The chemical problem on this DUF192 domain-containing protein from Heliomicrobium is how to cover a mixed surface. A short helix presents aromatic and aliphatic side chains among arginines, while the neighbouring loops offer further nonpolar patches and, at their glycines, accessible backbone. A binder has to bury the greasy parts without stranding the polar ones.

The target sequence is: MLTPLYQLAIEPHGAAARLLLPVWVDLADSFWRRLRGLLDETVLPPDRGLLLTPCNQIHTVGMGFSIDALYLDGQGVIVDMDEALPPGRLGRRRSGAWSTLELAAGTASRLALQKGHRLRFTPA

The starting design, an 86-residue minibinder, is: NSEYGDVLSEEQLELIRTIFRRLFRFYGMPEEEGERLYNKYLKEFVELLRKYIDEGITDEVYEKHFLKMLVNIMREMEERGFDVFV

Backbone model:
């Protein structure tokens, strides 16, 4: 099935302009779609991400690869992160998070993403 | 044709079974022990889902109760000496 693709963007502090990032994000708004994806042994490409919404707790049980997990509030602000979360783990619940963005492990560091940054998902 | 077909399709049940089978294999839990643990909490999961049949089982309800099942199983694995929370 076709899933909408978004391009990841960051809003700089004190500015309204968005800075587009070279990461394209699929929306995972179905629990069953998430489970099917977990059983896929193909690594997440470095230019792809998966936005889970609503989601304030993730797991890597059933995965064969590590991920970066960015926990976002309802305004798209990164409130917490798990970098290079290995397979077979259950993440802590983050009560301040509304959604979670999954990226290939190392992507948050490569793009200098950090707590407090506001992310946007613009139609690609 | 499935005991849980009122709340889970055959595909959905197989997805859940596969996830937990991988969890048990990842930590080296004996297959029979894992199956008993899985079946115990699968029954609880299904019973909770059945409370929502009349209003419709939403994606949020599936996810909430699946995560509860996962937490409960991993806690029992830790109590049995598996280091699942490192």
């Amino acid at each position: 099935m076709l899933t909408p693709l978004y391009q990841l963007a960051i809003e700089p502090h004190g500015a309204a302009a968005r800075l587009l990032l070279p990461v394209w994000v699929d929306l995972a708004d179905s629990f069953w779609r998430r489970l099917r994806g977990l059983l896929d042994e193909t690594v997440l490409p470095p230019d792809r991400g998966l936005l889970l919404t609503p989601c304030n707790q993730i797991h890597t049980v059933g995965m064969g690869f590590s991920i970066d997990a960015l926990y976002l509030d309802g305004q798209g602000v990164i409130v917490d992160m798990d970098e290079a979360l290995p397979p077979g783990r259950l993440g802590r619940r983050r009560s301040g998070a509304w959604s979670t963005l999954e990226l290939a492990a190392g992507t948050a560091s490569r793009l200098a993403l950090q707590k407090g940054h506001r992310l946007r998902f613009t139609p690609a | 044709n499935s005991e849980y077909g009122d709340v889970l399709s055959e595909e959905q049940l197989e997805l859940i079974r596969t996830i937990f089978r991988r969890l048990f294999r990842f930590y080296g839990m004996p297959e029979e022990e894992g199956e008993r643990l899985y079946n115990k909490y699968l029954k609880e999961f299904v019973e909770l889902l059945r409370k929502y049949i009349d209003e419709g089982i939403t994606d949020e309800v599936y996810e909430k109760h699946f995560l509860k099942m996962l937490v409960n199983i991993m806690r029992e694995m830790e109590e049995r000496g598996f280091d699942v929370f490192v």

The structures and binding effects here all come from prediction, so they are informed guesses and nothing has been measured.

The binder's helix 1 runs from the target's W32, L35 and R36, past L39 and V61, to the loop carrying P87, G88 and R89. Its helix 3 lies against target F31, H59 and L90. Each variant places mutations in the incumbent, the best design so far, and is compared with it.

With L23→R and L67→F, the binder is predicted to bind less avidly. L23, in helix 1, rests on target V61, whereas the arginine finds no stable partner, and the binder's Y27 loses its hydrogen bond to target R89. In helix 3, F67 sits against target H59 and L90, where leucine only grazed H59. A charge in a nonpolar spot is the likelier culprit, though the pair cannot be separated. The start remains the incumbent.

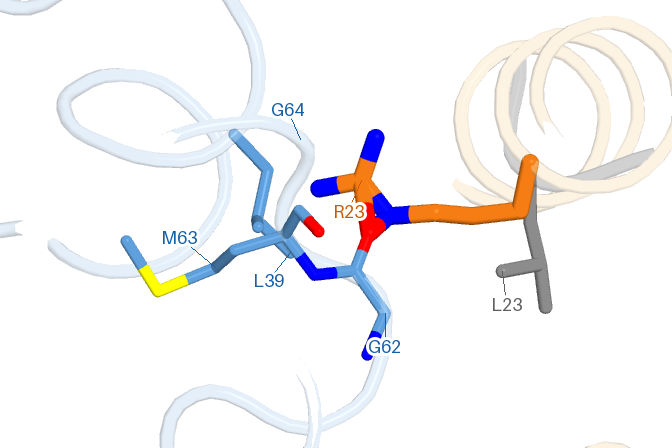
L23→R near target L39, G62, M63 and G64, with the old binder laid onto the new pose; in close-ups the old side chain is gray, the new one orange and the target's residues blue. The close-ups each come from a single predicted structure, whose polar contacts are dashed; only those that persist from model to model count as bonds in the text.

What happens to predicted binding with R22→Y and M74→R is that it falls sharply. The complex can no longer be modelled reliably. R22, in helix 1, had hydrogen-bonded to the backbone of target L39 and G62 and formed a salt bridge with E41, a network tyrosine could hardly reproduce. M74, in helix 3, had lain against target L90, an unpromising neighbour for a charge. Either mutation could be responsible, and neither is kept.

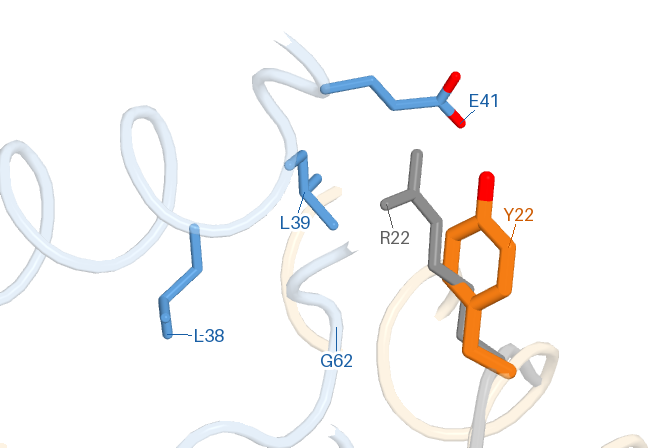
R22→Y near target L38, L39, E41 and G62, with the variant laid onto the earlier design's pose.

For E63→N with L67→I, both in helix 3, the computed call is improved binding. N63 stays against target F31 but gives up the glutamate's salt bridge to R34, while I67 brushes target Q57, H59 and L90. The contacts offer no clear reason for the gain, though they suggest that the salt bridge is expendable. This variant becomes the incumbent.

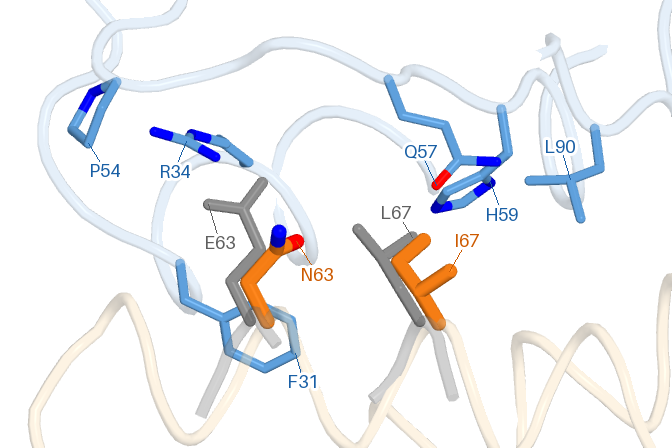
E63→N and L67→I among target F31, R34, Q57, H59 and L90.

If Y62→M and M74→N are introduced into helix 3, the predicted verdict is impairment. Methionine still meets target F31 and W32, but it has no ring to set against theirs. N74 loses the methionine's light touch on target G88 and L90. Contacts shift elsewhere too, with the binder's N63 leaving F31. Poorer nonpolar coverage at either position could be the cost, and the incumbent stands.

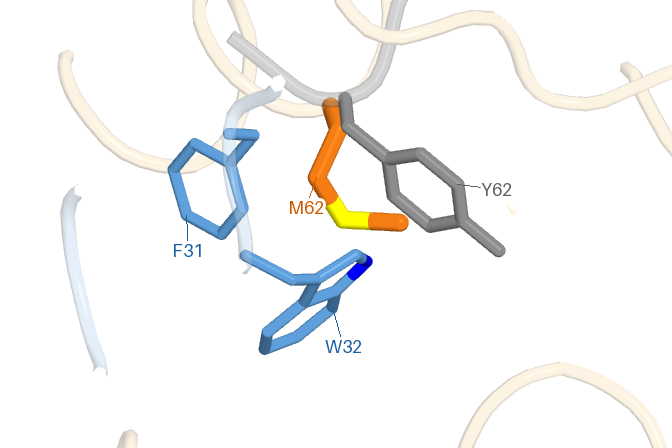
Y62→M beside target F31 and W32.

With F26→I, the binder is expected to bind much as before. The phenylalanine, in helix 1, covers target P87 and G88. Isoleucine reaches only P87, but the binder's L23 picks up G88, and its M74 and V86 meet target R89. An aliphatic side chain seems sufficient here, though it brings no advantage and is not adopted.

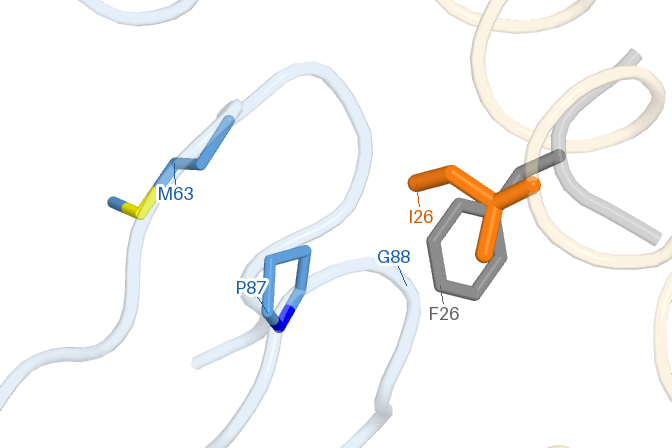
F26→I near target M63, P87 and G88.

Under I19→S and F66→L, predicted binding drops steeply. No dependable pose emerges. I19, in helix 1, had nestled among target L35, L38 and L39, and F66, in helix 3, had touched target F31, L35 and H59. Shrinking both plausibly hollows out the interface around L35, with serine also putting a hydroxyl among leucines. Both are discarded.

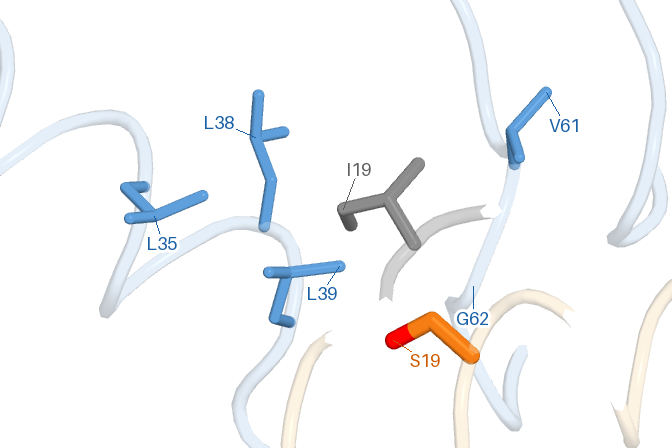
I19→S near target L35, L38, L39, V61 and G62.

For F66→I alone, the computed call is essentially unchanged binding. Isoleucine holds on to target F31 but lets go of L35 and H59, while the binder's L15 moves against L35. A ring is apparently not obligatory at 66, which turns suspicion toward S19 in the previous variant, although leucine need not behave like isoleucine. The incumbent stays.

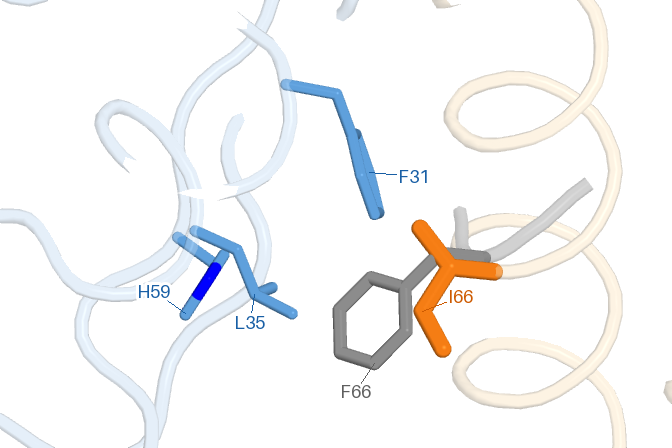
F66→I near target F31, L35 and H59.

If Y27→E is introduced, the predicted verdict is severe impairment. The binder has no credible placement on the target. In the incumbent, this helix 1 tyrosine hydrogen-bonds to the backbone of target G88. Glutamate might seem a natural partner for nearby R89, but it is shorter, lacks the ring and cannot donate a hydrogen bond, any of which may matter. Tyrosine is retained.

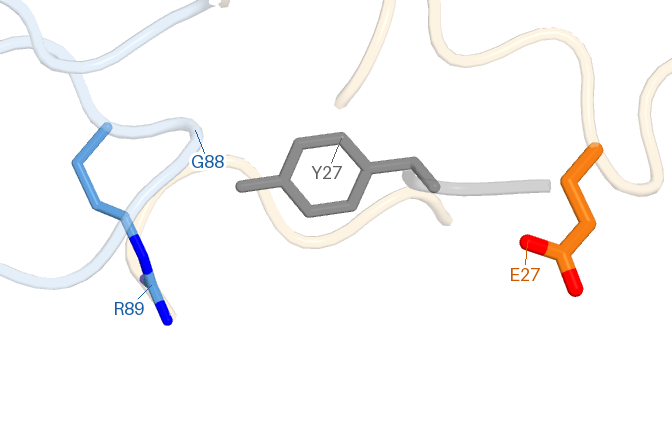
Y27→E near target G88 and R89, with the variant laid onto the earlier design's pose.

With L23→K, the binder is expected to bind far less avidly. Lysine, like arginine earlier, gives up target V61 and settles on nothing else. The binder's F26 and Y27 also lose their hold on target G88. Since this mutation comes alone, it is good evidence that a long, positively charged side chain here unsettles the neighbouring part of helix 1. It is rejected.

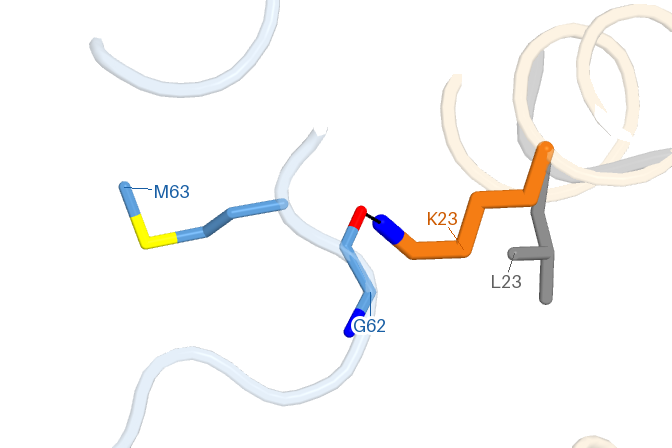
L23→K near target G62 and M63, with the old binder laid onto the new pose.

Given E11→D and L23→I, predicted binding goes down. The shorter aspartate, early in helix 1, only skims target R36, with which glutamate made a salt bridge. I23 still touches target V61, but the binder's F66 leaves target H59. The cost could lie in the lost ion pair or in the fit of a β-branched residue at 23. Neither mutation is carried forward.

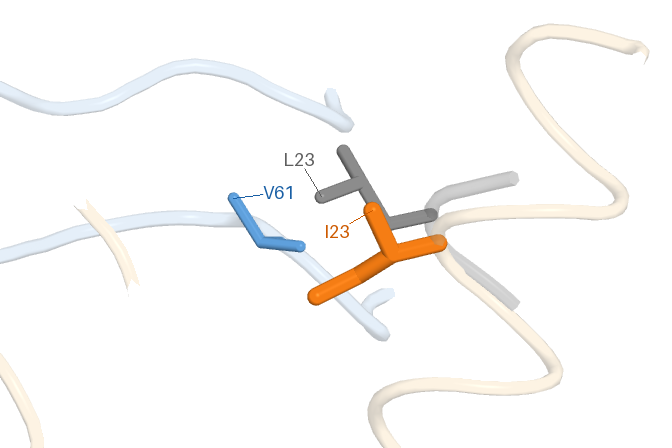
L23→I beside target V61.

The computed call on R22→K with F66→L is weakened binding. Lysine still lies along target L39 and G62, but the backbone hydrogen bonds and the E41 salt bridge are gone. L66 touches only target F31. Isoleucine was tolerated at 66 with that same reduced footprint, so the lysine is the more probable cause, keeping the charge without the guanidinium's array of donors. The incumbent holds.

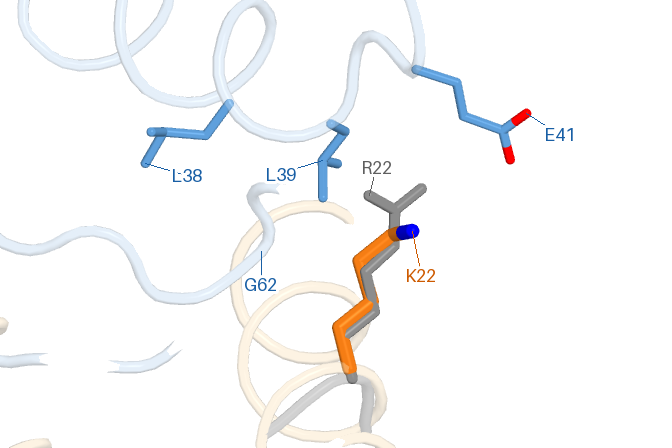
R22→K near target L38, L39, E41 and G62.

If Q12→S and I19→V are introduced into helix 1, the prediction is for no real change. Serine still touches target W32, as glutamine did. Valine keeps target L35 and L39 and exchanges L38 for V61. Position 19 can seemingly spare a carbon while it stays nonpolar, but with no gain the pair is set aside.

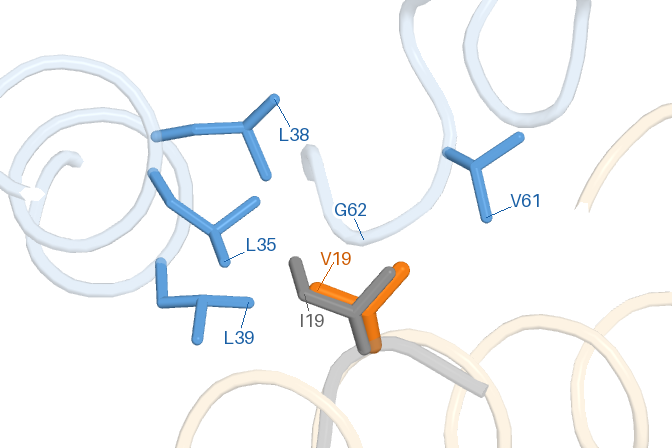
I19→V among target L35, L38, L39, V61 and G62.

With E11→Q and F26→I, the modelled binder binds about as well as the incumbent. I26 again covers only target P87, and Q11 makes no lasting contact in place of the R36 salt bridge. Because F26→I was neutral alone, that bridge appears to be worth little. This hints that I23 caused the loss when paired with D11, although aspartate could carry its own penalty. Nothing is adopted.

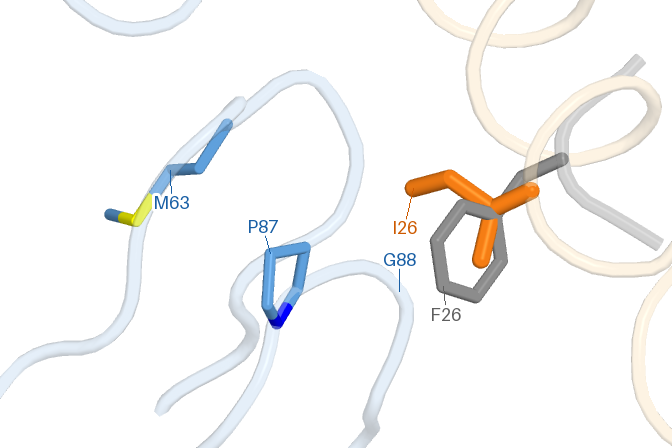
F26→I, from the variant also carrying E11→Q, near target M63, P87 and G88.

What happens to computed binding with I19→H and Y27→F is that it declines. Histidine keeps target L35 and L39, loses L38, and reaches V61 and G62, hydrogen-bonding to the V61 backbone. F27 lies against target G88 and R89 but has no hydroxyl for the bond to G88. The new hydrogen bond may not repay burying a polar ring, or the missing one may matter more. The incumbent is unchanged.

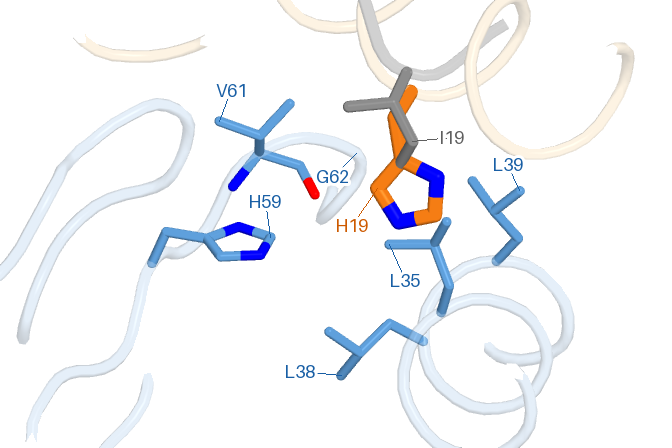
I19→H among target L35, L38, L39, H59, V61 and G62.

For F26→L with F85→D, the predicted call is stronger binding. L26 touches target P87 and releases G88, as isoleucine did. F85, in the binder's C-terminal loop, had no consistent partner, whereas aspartate lies against target R89 and forms a salt bridge with it. That ion pair is an attractive explanation, but neither mutation is tested alone. Both enter the new incumbent.

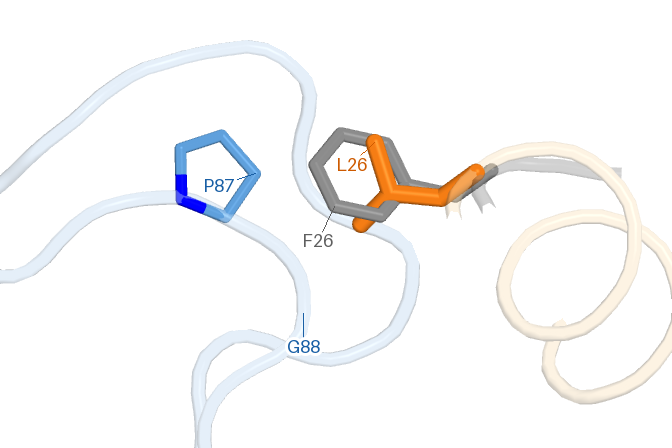
F26→L beside target P87 and G88.

If E11→V and R22→L are introduced, the computed verdict is a heavy loss of binding. The pose becomes too uncertain to interpret. Valine cannot pair with target R36, and leucine cannot hydrogen-bond to the backbone of target L39 and G62. As glutamine was tolerated at 11, the loss of R22 is the stronger suspect. The pair is dropped.

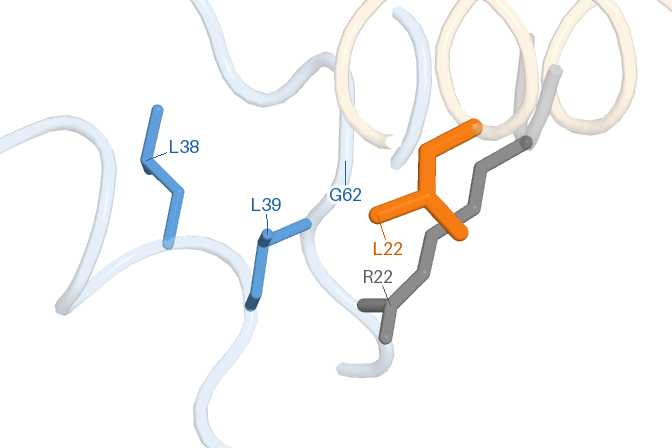
R22→L, from the variant also carrying E11→V, near target L38, L39 and G62, laid onto the earlier design's pose.

With R22→L and F66→T, the binder is predicted to bind much more weakly. Again there is no trustworthy complex. The arginine's backbone bonds are forfeited, and a small polar residue replaces the ring facing target F31, L35 and H59. Threonine may contribute, but every variant lacking R22 has fared worse, whatever the accompanying mutation. The incumbent keeps its place.

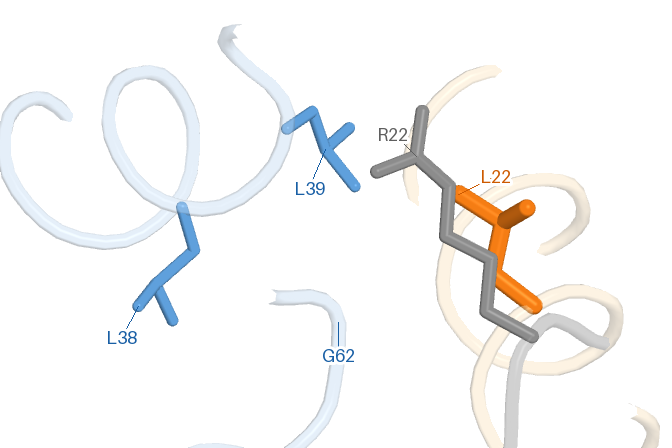
R22→L, from the variant also carrying F66→T, near target L38, L39 and G62, laid onto the earlier design's pose.

Under F66→Y, predicted binding goes up. Tyrosine keeps target F31 and L35 but leaves H59. The binder's L15 gains target L35, while its T18 and R22 lose side-chain packing with L39, and I19 loses L38. No hydrogen bond appears for the new hydroxyl, so the contacts leave the gain unexplained. The variant takes over as incumbent.

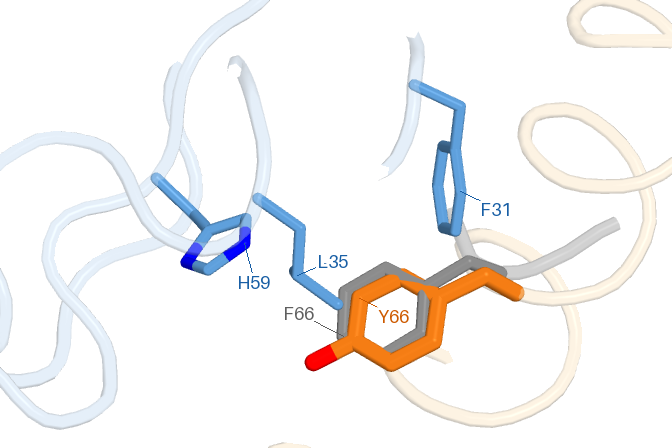
F66→Y near target F31, L35 and H59.

That design is the best overall, carrying F26→L, E63→N, F66→Y, L67→I and F85→D. It is predicted to bind far better than the start, with a confidently modelled interface, although the bridge from D85 to target R89 is no longer among its contacts.

Its sequence is: NSEYGDVLSEEQLELIRTIFRRLFRLYGMPEEEGERLYNKYLKEFVELLRKYIDEGITDEVYNKHYIKMLVNIMREMEERGFDVDV

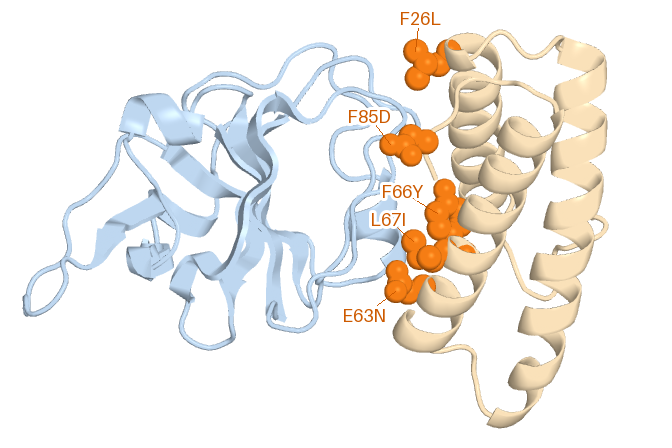
The whole final complex, with the target pale blue, the binder pale orange and the side chains that differ from the start as orange spheres.

For this target, the predictions favor a nonpolar core flanked by hydrogen bonds to exposed backbone. On the binder's helix 1, that means isoleucine or valine at 19 against target L35 and L39, and leucine at 23 against V61. Arginine at 22 engages the backbone of target L39 and G62, and tyrosine at 27 that of G88. An aliphatic residue suffices at 26, over target P87.

On helix 3, the favored arrangement has tyrosines at 62 and 66 around target F31, W32 and L35, with methionine at 74 against L90. N63 with I67, and L26 with D85, are supported only as pairs. The binder's L8, L15, I16, D59 and L70 also sit in the interface but are untested. The salt bridges to target R34 and R36 look dispensable.

The clearest things to avoid, by these predictions, are a positive charge at binder position 23 and glutamate at 27. Replacing R22 or making 19 or 74 polar also looks costly, though that evidence comes only from paired mutations.